# A helical minibinder on an archaeal transcriptional regulator

The starting design is a 67-residue minibinder that lays its first two helices against an archaeal transcriptional regulator, covering a target helix and the strands and loop beside it. Every structure and change in binding described here comes from a computational model, not from observation.

Target sequence: MDGANNGKMQEERYAIDERRQVVDKILNALADKYNRLILTSTIDEPKSALQISKEHGIPASTVYRKLHMLEKDGLIKVDGSVIDNGKRYYLYKSNIKAINIIFTMNTLKVDVILNKDMKRSAYW

Starting binder: GKEEEKENIKEMKKFAKSLAEEFKGSDDEDEALEVMDFYLKTSFDPKIYKKNKKPMLKYLKKLLKKQ

Computed backbone of the complex, before any changes:
Amino acid sequence: MDGANNGKMQEERYAIDERRQVVDKILNALADKYNRLILTSTIDEPKSALQISKEHGIPASTVYRKLHMLEKDGLIKVDGSVIDNGKRYYLYKSNIKAINIIFTMNTLKVDVILNKDMKRSAYW
Amino acid sequence: GKEEEKENIKEMKKFAKSLAEEFKGSDDEDEALEVMDFYLKTSFDPKIYKKNKKPMLKYLKKLLKKQ
Repeated sequence: MDGANNGKMQEERYAIDERRQVVDKILNALADKYNRLILTSTIDEPKSALQISKEHGIPASTVYRKLHMLEKDGLIKVDGSVIDNGKRYYLYKSNIKAINIIFTMNTLKVDVILNKDMKRSAYW
Repeated sequence: GKEEEKENIKEMKKFAKSLAEEFKGSDDEDEALEVMDFYLKTSFDPKIYKKNKKPMLKYLKKLLKKQ
């Protein structure tokens, strides 16, 4: 939309609405102590639900419940699998590395630092 | 083989019991079923998942009803 301010304002409004949804998603996720543990423990190393359960003493059913929602929200992803006793277990890795939150009288800003160790192209 | 299938079913039922206990006294049957489906889909190969999905979801519903 060339020169028309109305189209530019609509695009800015959609971007603001999408950011609010992302902000709410992140804040809701971080409010949960198990979500925080799962995300922080999977920043550097992908882990299975059973590994997370064992490492933190969280019931496996609870870990699967949290992983389900974190994956739906895009905060964690599958990053490989392992075979154990003939079964395949997916490994999960946090999509986020750090989050900066600035809350003031008229501002709520959430900056996400993505976990950029996403590539497995080095097969050597 | 037959021994692995029996062990897989035993493992699935154990998970369903733990999940049912977690949802005890809750009206969130739909969430419990979603979590069970997620577990089955992500912990077993597709052939085993497809074979056991319906029986295991039915089993979980039965456990939730008895609470």

On binder helix 1, Glu11 pairs with the target's Lys87, Phe15 rests on its Ser61 and Tyr64, and Ser18, Leu19, Glu22 and Phe23 gather around its Ser61, Thr62 and Arg65. Helix 2 brings Val35, Phe38, Tyr39 and Ser43 against the target's Tyr64, and Thr42 against its Tyr90. Each candidate is made by editing the incumbent, the best binder so far, and is judged against it.

## Helix 1 along the target's helix and loop

The first candidate combines G1N, E22D and F23Y, and is less likely to bind than the starting design, by the model. Binder position 1 makes no steady contact either way, and Tyr23 lies on the target's Arg65 as phenylalanine did. Asp22 keeps the salt bridge to Arg65 and the hydrogen bond to the target's Ser61 but loses Thr62, while binder Glu31 lets go of Arg65. The shorter reach of aspartate is a plausible cause, though the edits are not separated.

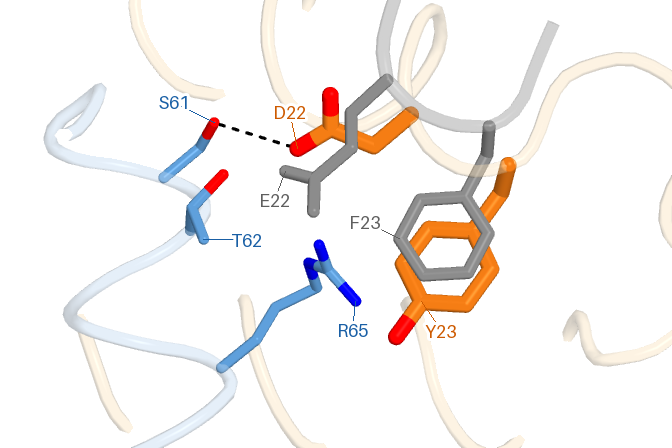
E22D and F23Y beside the target's Ser61, Thr62 and Arg65, with old side chains gray, new ones orange and target residues blue. Only one of the repeated predictions is pictured each time, with dashes for its possible hydrogen bonds; the discussion ignores those that don't recur across predictions.

N8H, earlier in helix 1, is predicted to be helpful. Asparagine only grazes the target's Lys87, whereas histidine packs against it and hydrogen-bonds to the backbone of the target's Asn85. The ring offers both a flat face and a polar nitrogen, which seems to suit this loop. The candidate becomes the incumbent.

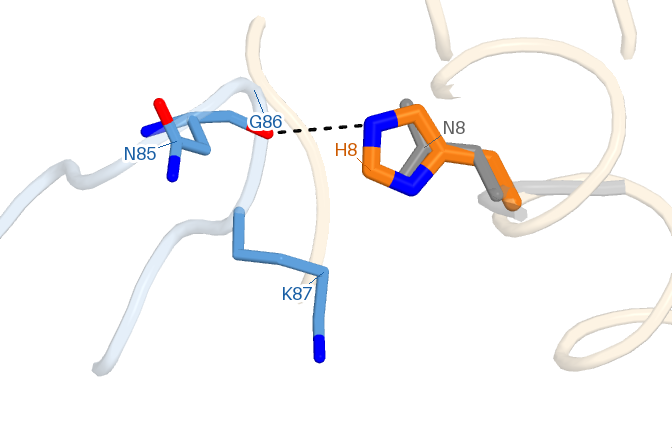
N8H with the target's Asn85, Gly86 and Lys87.

With L19R, the design is far inferior by the score. Leucine sits against the target's Ser61; arginine gives up that contact and brings a positive charge close to the target's Arg65. Binder Phe23 and Glu31 both lose hold of Arg65 too, so repulsion probably unsettles the whole cluster.

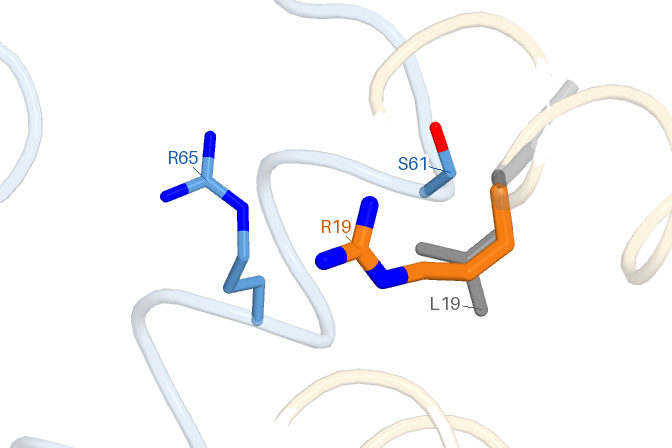
L19R with the target's Ser61 and Arg65.

## Helix 2 and the aromatic patch

S43E, at the end of helix 2, makes the binder much less likely to bind, by the model. Glutamate keeps serine's hydrogen bond to the target's Tyr64, packs on that ring and gains a salt bridge to its Lys87. But the backbone-to-backbone hydrogen bond with the target's Arg88 disappears, as does the packing of binder His8 on Lys87. I infer that the longer side chain prevents a close backbone approach, and that a new charge pair does not make up for it.

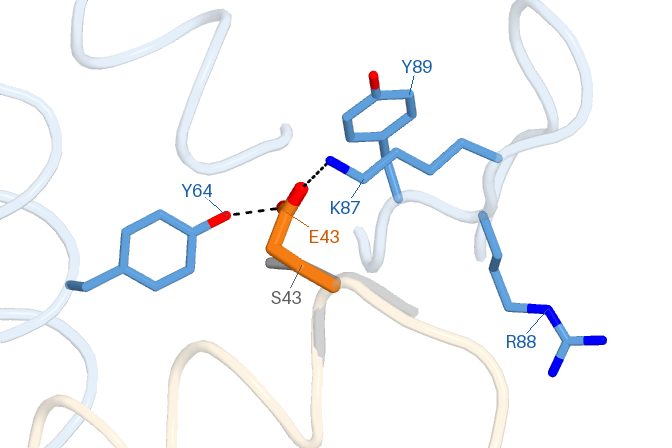
S43E among the target's Tyr64, Lys87, Arg88 and Tyr89.

The pair E22A and F38Y is predicted to be harmful. Tyr38 retains phenylalanine's packing on the target's Tyr64, Leu67 and His68, and its hydroxyl adds hydrogen bonds to Glu71 and Tyr92. Ala22, however, forfeits everything glutamate did with the target's Ser61, Thr62 and Arg65. That loss is the likelier explanation, and it may conceal a benefit at position 38. Neither edit is kept from this candidate.

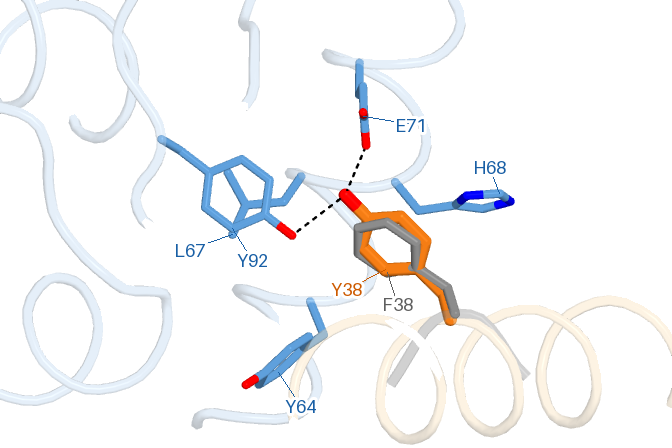
F38Y with the target's Tyr64, Leu67, His68, Glu71 and Tyr92.

## Side chains facing the target's Lys87 and Tyr64

E11H, on helix 1, is inferior by the score. Glutamate both lies along the target's Lys87 and pairs with its charge, while histidine offers only a hydrogen bond. A mostly neutral ring is presumably a poorer partner for lysine than a flexible carboxylate.

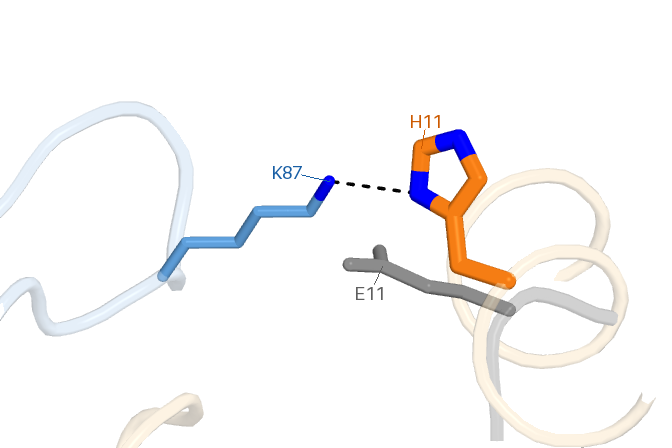
E11H next to the target's Lys87.

The model also rates Y39I, on helix 2, less likely to bind. Isoleucine still touches the target's Tyr64, but binder Val35 comes off that ring, and Glu22 loses its hydrogen bonds to the target's Ser61 and the Thr62 backbone. Binder Glu34 does gain one to the target's His68. These scattered changes suggest that the large aromatic side chain helps set how both helices sit.

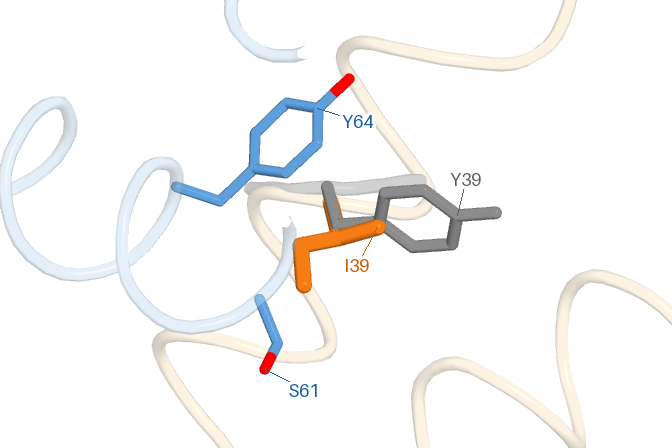
Y39I with the target's Ser61 and Tyr64.

V35F together with P46E is predicted to be very harmful. Valine fits against the target's Tyr64 and Arg65; phenylalanine leaves Tyr64 and spreads over Arg65, His68 and Met69. On helix 1, Leu19 shifts from the target's Ser61 to Arg65, and Glu22 loses part of its grip on Thr62. The bulky ring may be wedging the binder out of position. Yet Pro46, which only brushes the target's Arg88, could matter for shaping the start of helix 3, and the glutamate replacing it finds no steady partner. Either edit could be responsible.

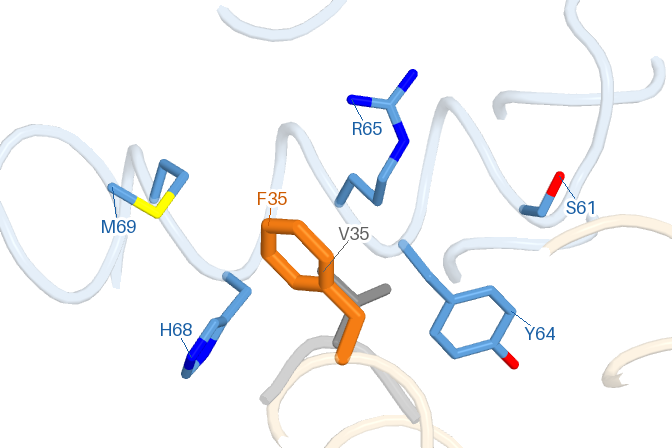
V35F against the target's Ser61, Tyr64, Arg65, His68 and Met69.

F15Y leaves the design far less likely to bind, by the model. Phe15 of helix 1 packs on the target's Ser61 and Tyr64, but with tyrosine there the model cannot place the binder with confidence, so there are no new contacts to read. My guess is that the site is too snug for a hydroxyl, or offers it no partner.

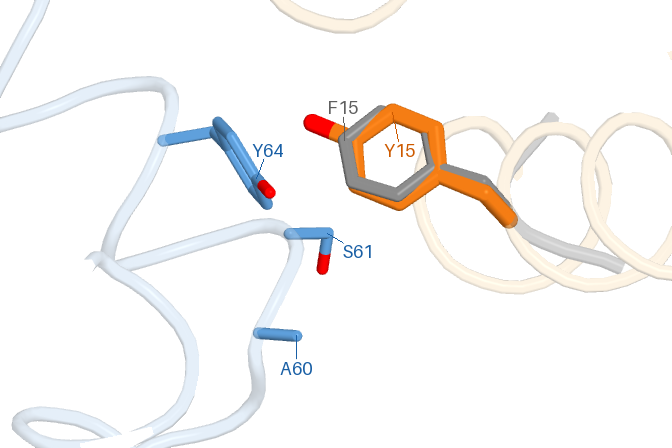
F15Y with the target's Ala60, Ser61 and Tyr64.

Returning to position 11, E11I is predicted to be harmful. The salt bridge is gone, isoleucine scarcely reaches the target's Lys87, and binder His8 stops packing on that lysine. Taken with the histidine result, this suggests that the position needs glutamate's charge and reach. The incumbent still carries N8H alone.

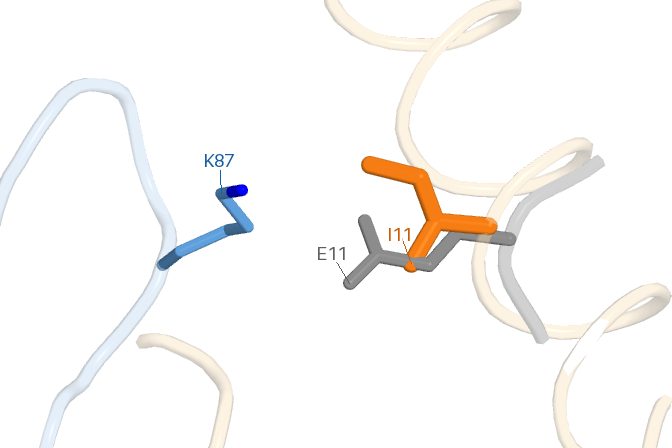
E11I beside the target's Lys87.

## The end of helix 2 and the following loop

The candidate with F38Y, T42V and S43A is superior by the score. Tyr38 again hydrogen-bonds to the target's Glu71 and Tyr92, this time with binder Glu22 present, though it no longer packs on the target's Leu67. Val42 has a methyl where threonine had a hydroxyl, and touches the target's Tyr64 as well as Tyr90. Ala43 gives up the hydrogen bond to Tyr64 but keeps the backbone bond to the target's Arg88 that glutamate lost.

Small size therefore seems to matter more than polarity at position 43, and nonpolar faces plausibly suit the neighbouring tyrosine rings. No single edit can be given the credit, and all three pass into the new incumbent.

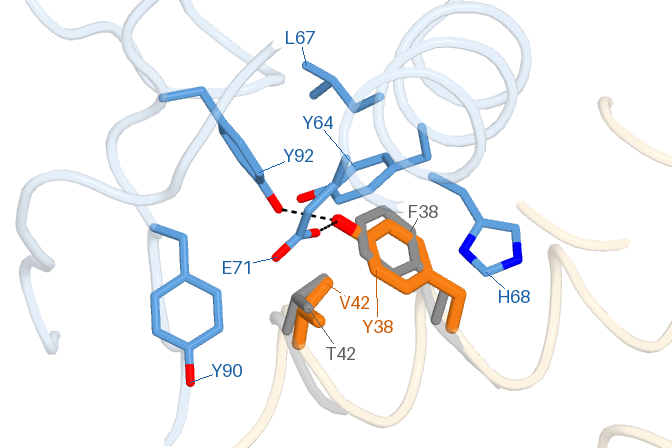
F38Y and T42V with the target's Tyr64, Leu67, His68, Glu71, Tyr90 and Tyr92.

Adding K41R and D45V makes the design more likely to bind, by the model. Binder position 41 only skims the target's Arg88, as either lysine or arginine. In the loop, Val45 preserves aspartate's backbone hydrogen bond with the target's Gly86 and also packs against it. Glycine leaves its backbone exposed, so a compact nonpolar side chain can lie close. That is the visible gain, although the edits are only tested together. Both join the incumbent.

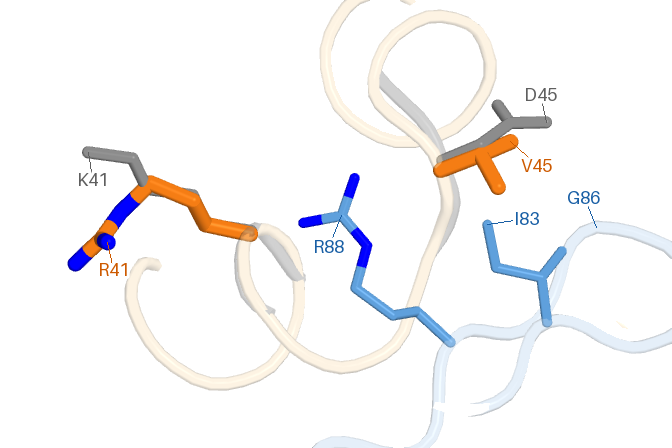
D45V and K41R near the target's Ile83, Gly86 and Arg88.

## Helix 1 and the edges of the interface

K6R is predicted to be harmless, with no gain either. Neither side chain holds a steady contact with the target, and the charge is unchanged, so the incumbent stays.

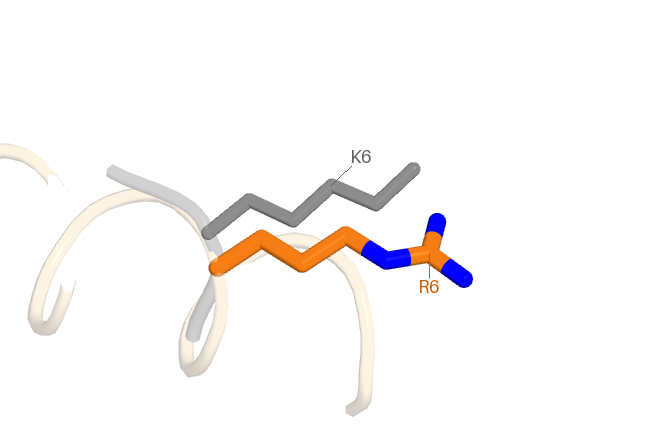
K6R, with no target residue near enough to be drawn.

Combining E4R, S18A and P46D gives a candidate that is far inferior by the score. It has no reliably modelled pose, so only the old contacts can guide us. Binder Glu4 and Pro46 lie at the fringe, by the target's Asn85 and Arg88 respectively, while Ser18 makes a hydrogen bond to the target's Ser61 that an alanine side chain cannot. Losing that bond is one possible cause. Another is losing the proline, which has now been replaced by an acid in both of the candidates that alter it, each with a large predicted penalty.

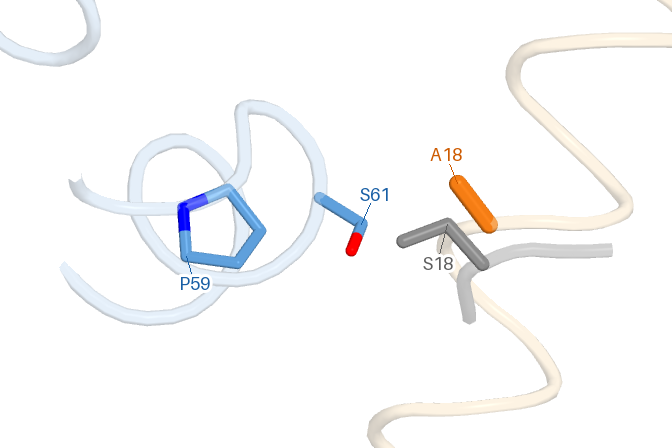
S18A, laid onto the earlier design's pose, with the target's Pro59 and Ser61.

With E4R, K10A and Y59F, the design is about as likely to bind as the incumbent, by the model. Arg4 packs on the target's Asn85, which glutamate hardly touches, and binder positions 10 and 59 stay clear of the target. The edits are not kept, but the result suggests that E4R alone does not explain the previous candidate's large drop.

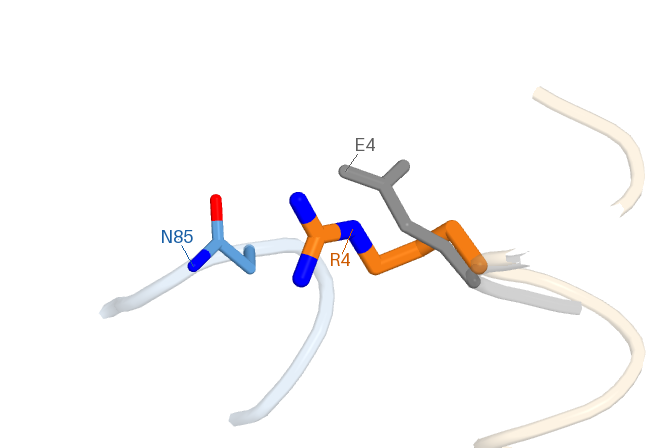
E4R beside the target's Asn85.

I9R with F23Y comes out level by the score and is also set aside. Binder position 9 has no steady contact before or after, and either ring at 23 rests on the target's Arg65. Elsewhere, binder Glu31 picks up the target's Met69 while Leu19 loses Ser61. Tyrosine appears to be tolerated here, which strengthens the suspicion that E22D hurt the first candidate.

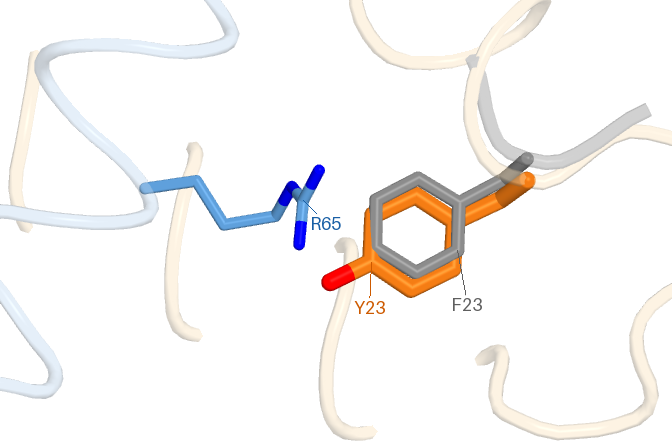
F23Y against the target's Arg65.

E4T is predicted to be neutral and is not adopted. Threonine, like glutamate, makes only glancing contact with the target's Asn85, consistent with a position that contributes little.

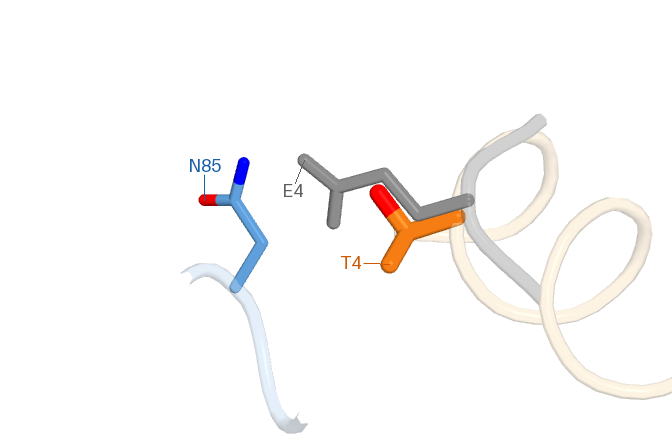
E4T near the target's Asn85.

## The resulting interface

The best design overall carries N8H, F38Y, K41R, T42V, S43A and D45V. By the model, it is far more likely to bind than the starting design, and its interface is predicted with confidence.

Final binder: GKEEEKEHIKEMKKFAKSLAEEFKGSDDEDEALEVMDYYLRVAFVPKIYKKNKKPMLKYLKKLLKKQ

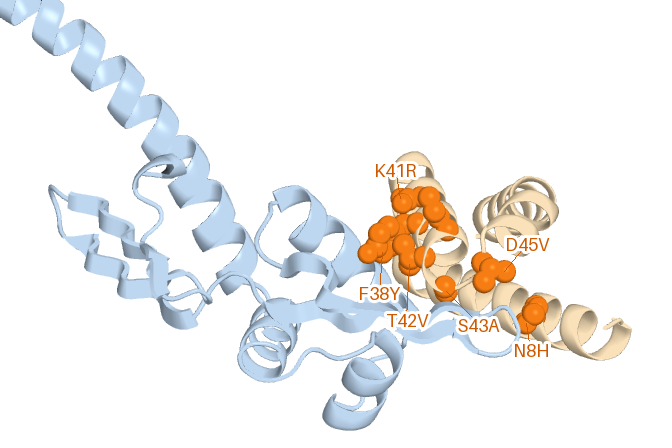
The whole final complex, with the target pale blue, the binder pale orange and the side chains that differ from the start shown as orange spheres.

Along the target's helix, the predictions favor a full-length glutamate at binder position 22 to span Ser61, Thr62 and Arg65, with leucine at 19 and an aromatic ring at 23. They support keeping Ser18, though it is never changed alone. Around the target's Tyr64 they favor phenylalanine at 15 and tyrosine at 39. The preferred helix 2 also has compact valines at 35 and 42, and a tyrosine at 38 whose hydroxyl reaches the target's Glu71 and Tyr92.

At the target's loop and adjoining strand, the predictions favor histidine at 8 and glutamate at 11 against Lys87, and close backbone pairing with Gly86 and Arg88. A small residue at 43 and valine at 45 fit that arrangement. Binder positions 4, 6, 9, 10 and 59 seem tolerant of the changes tried.

The changes to avoid, by the model, are a positive charge at 19 beside the target's Arg65, a hydroxyl on the ring at 15, a long side chain at 43 and loss of the acid at 11. Shortening Glu22, enlarging Val35 and replacing Pro46 are also suspect, although each is seen only alongside other edits.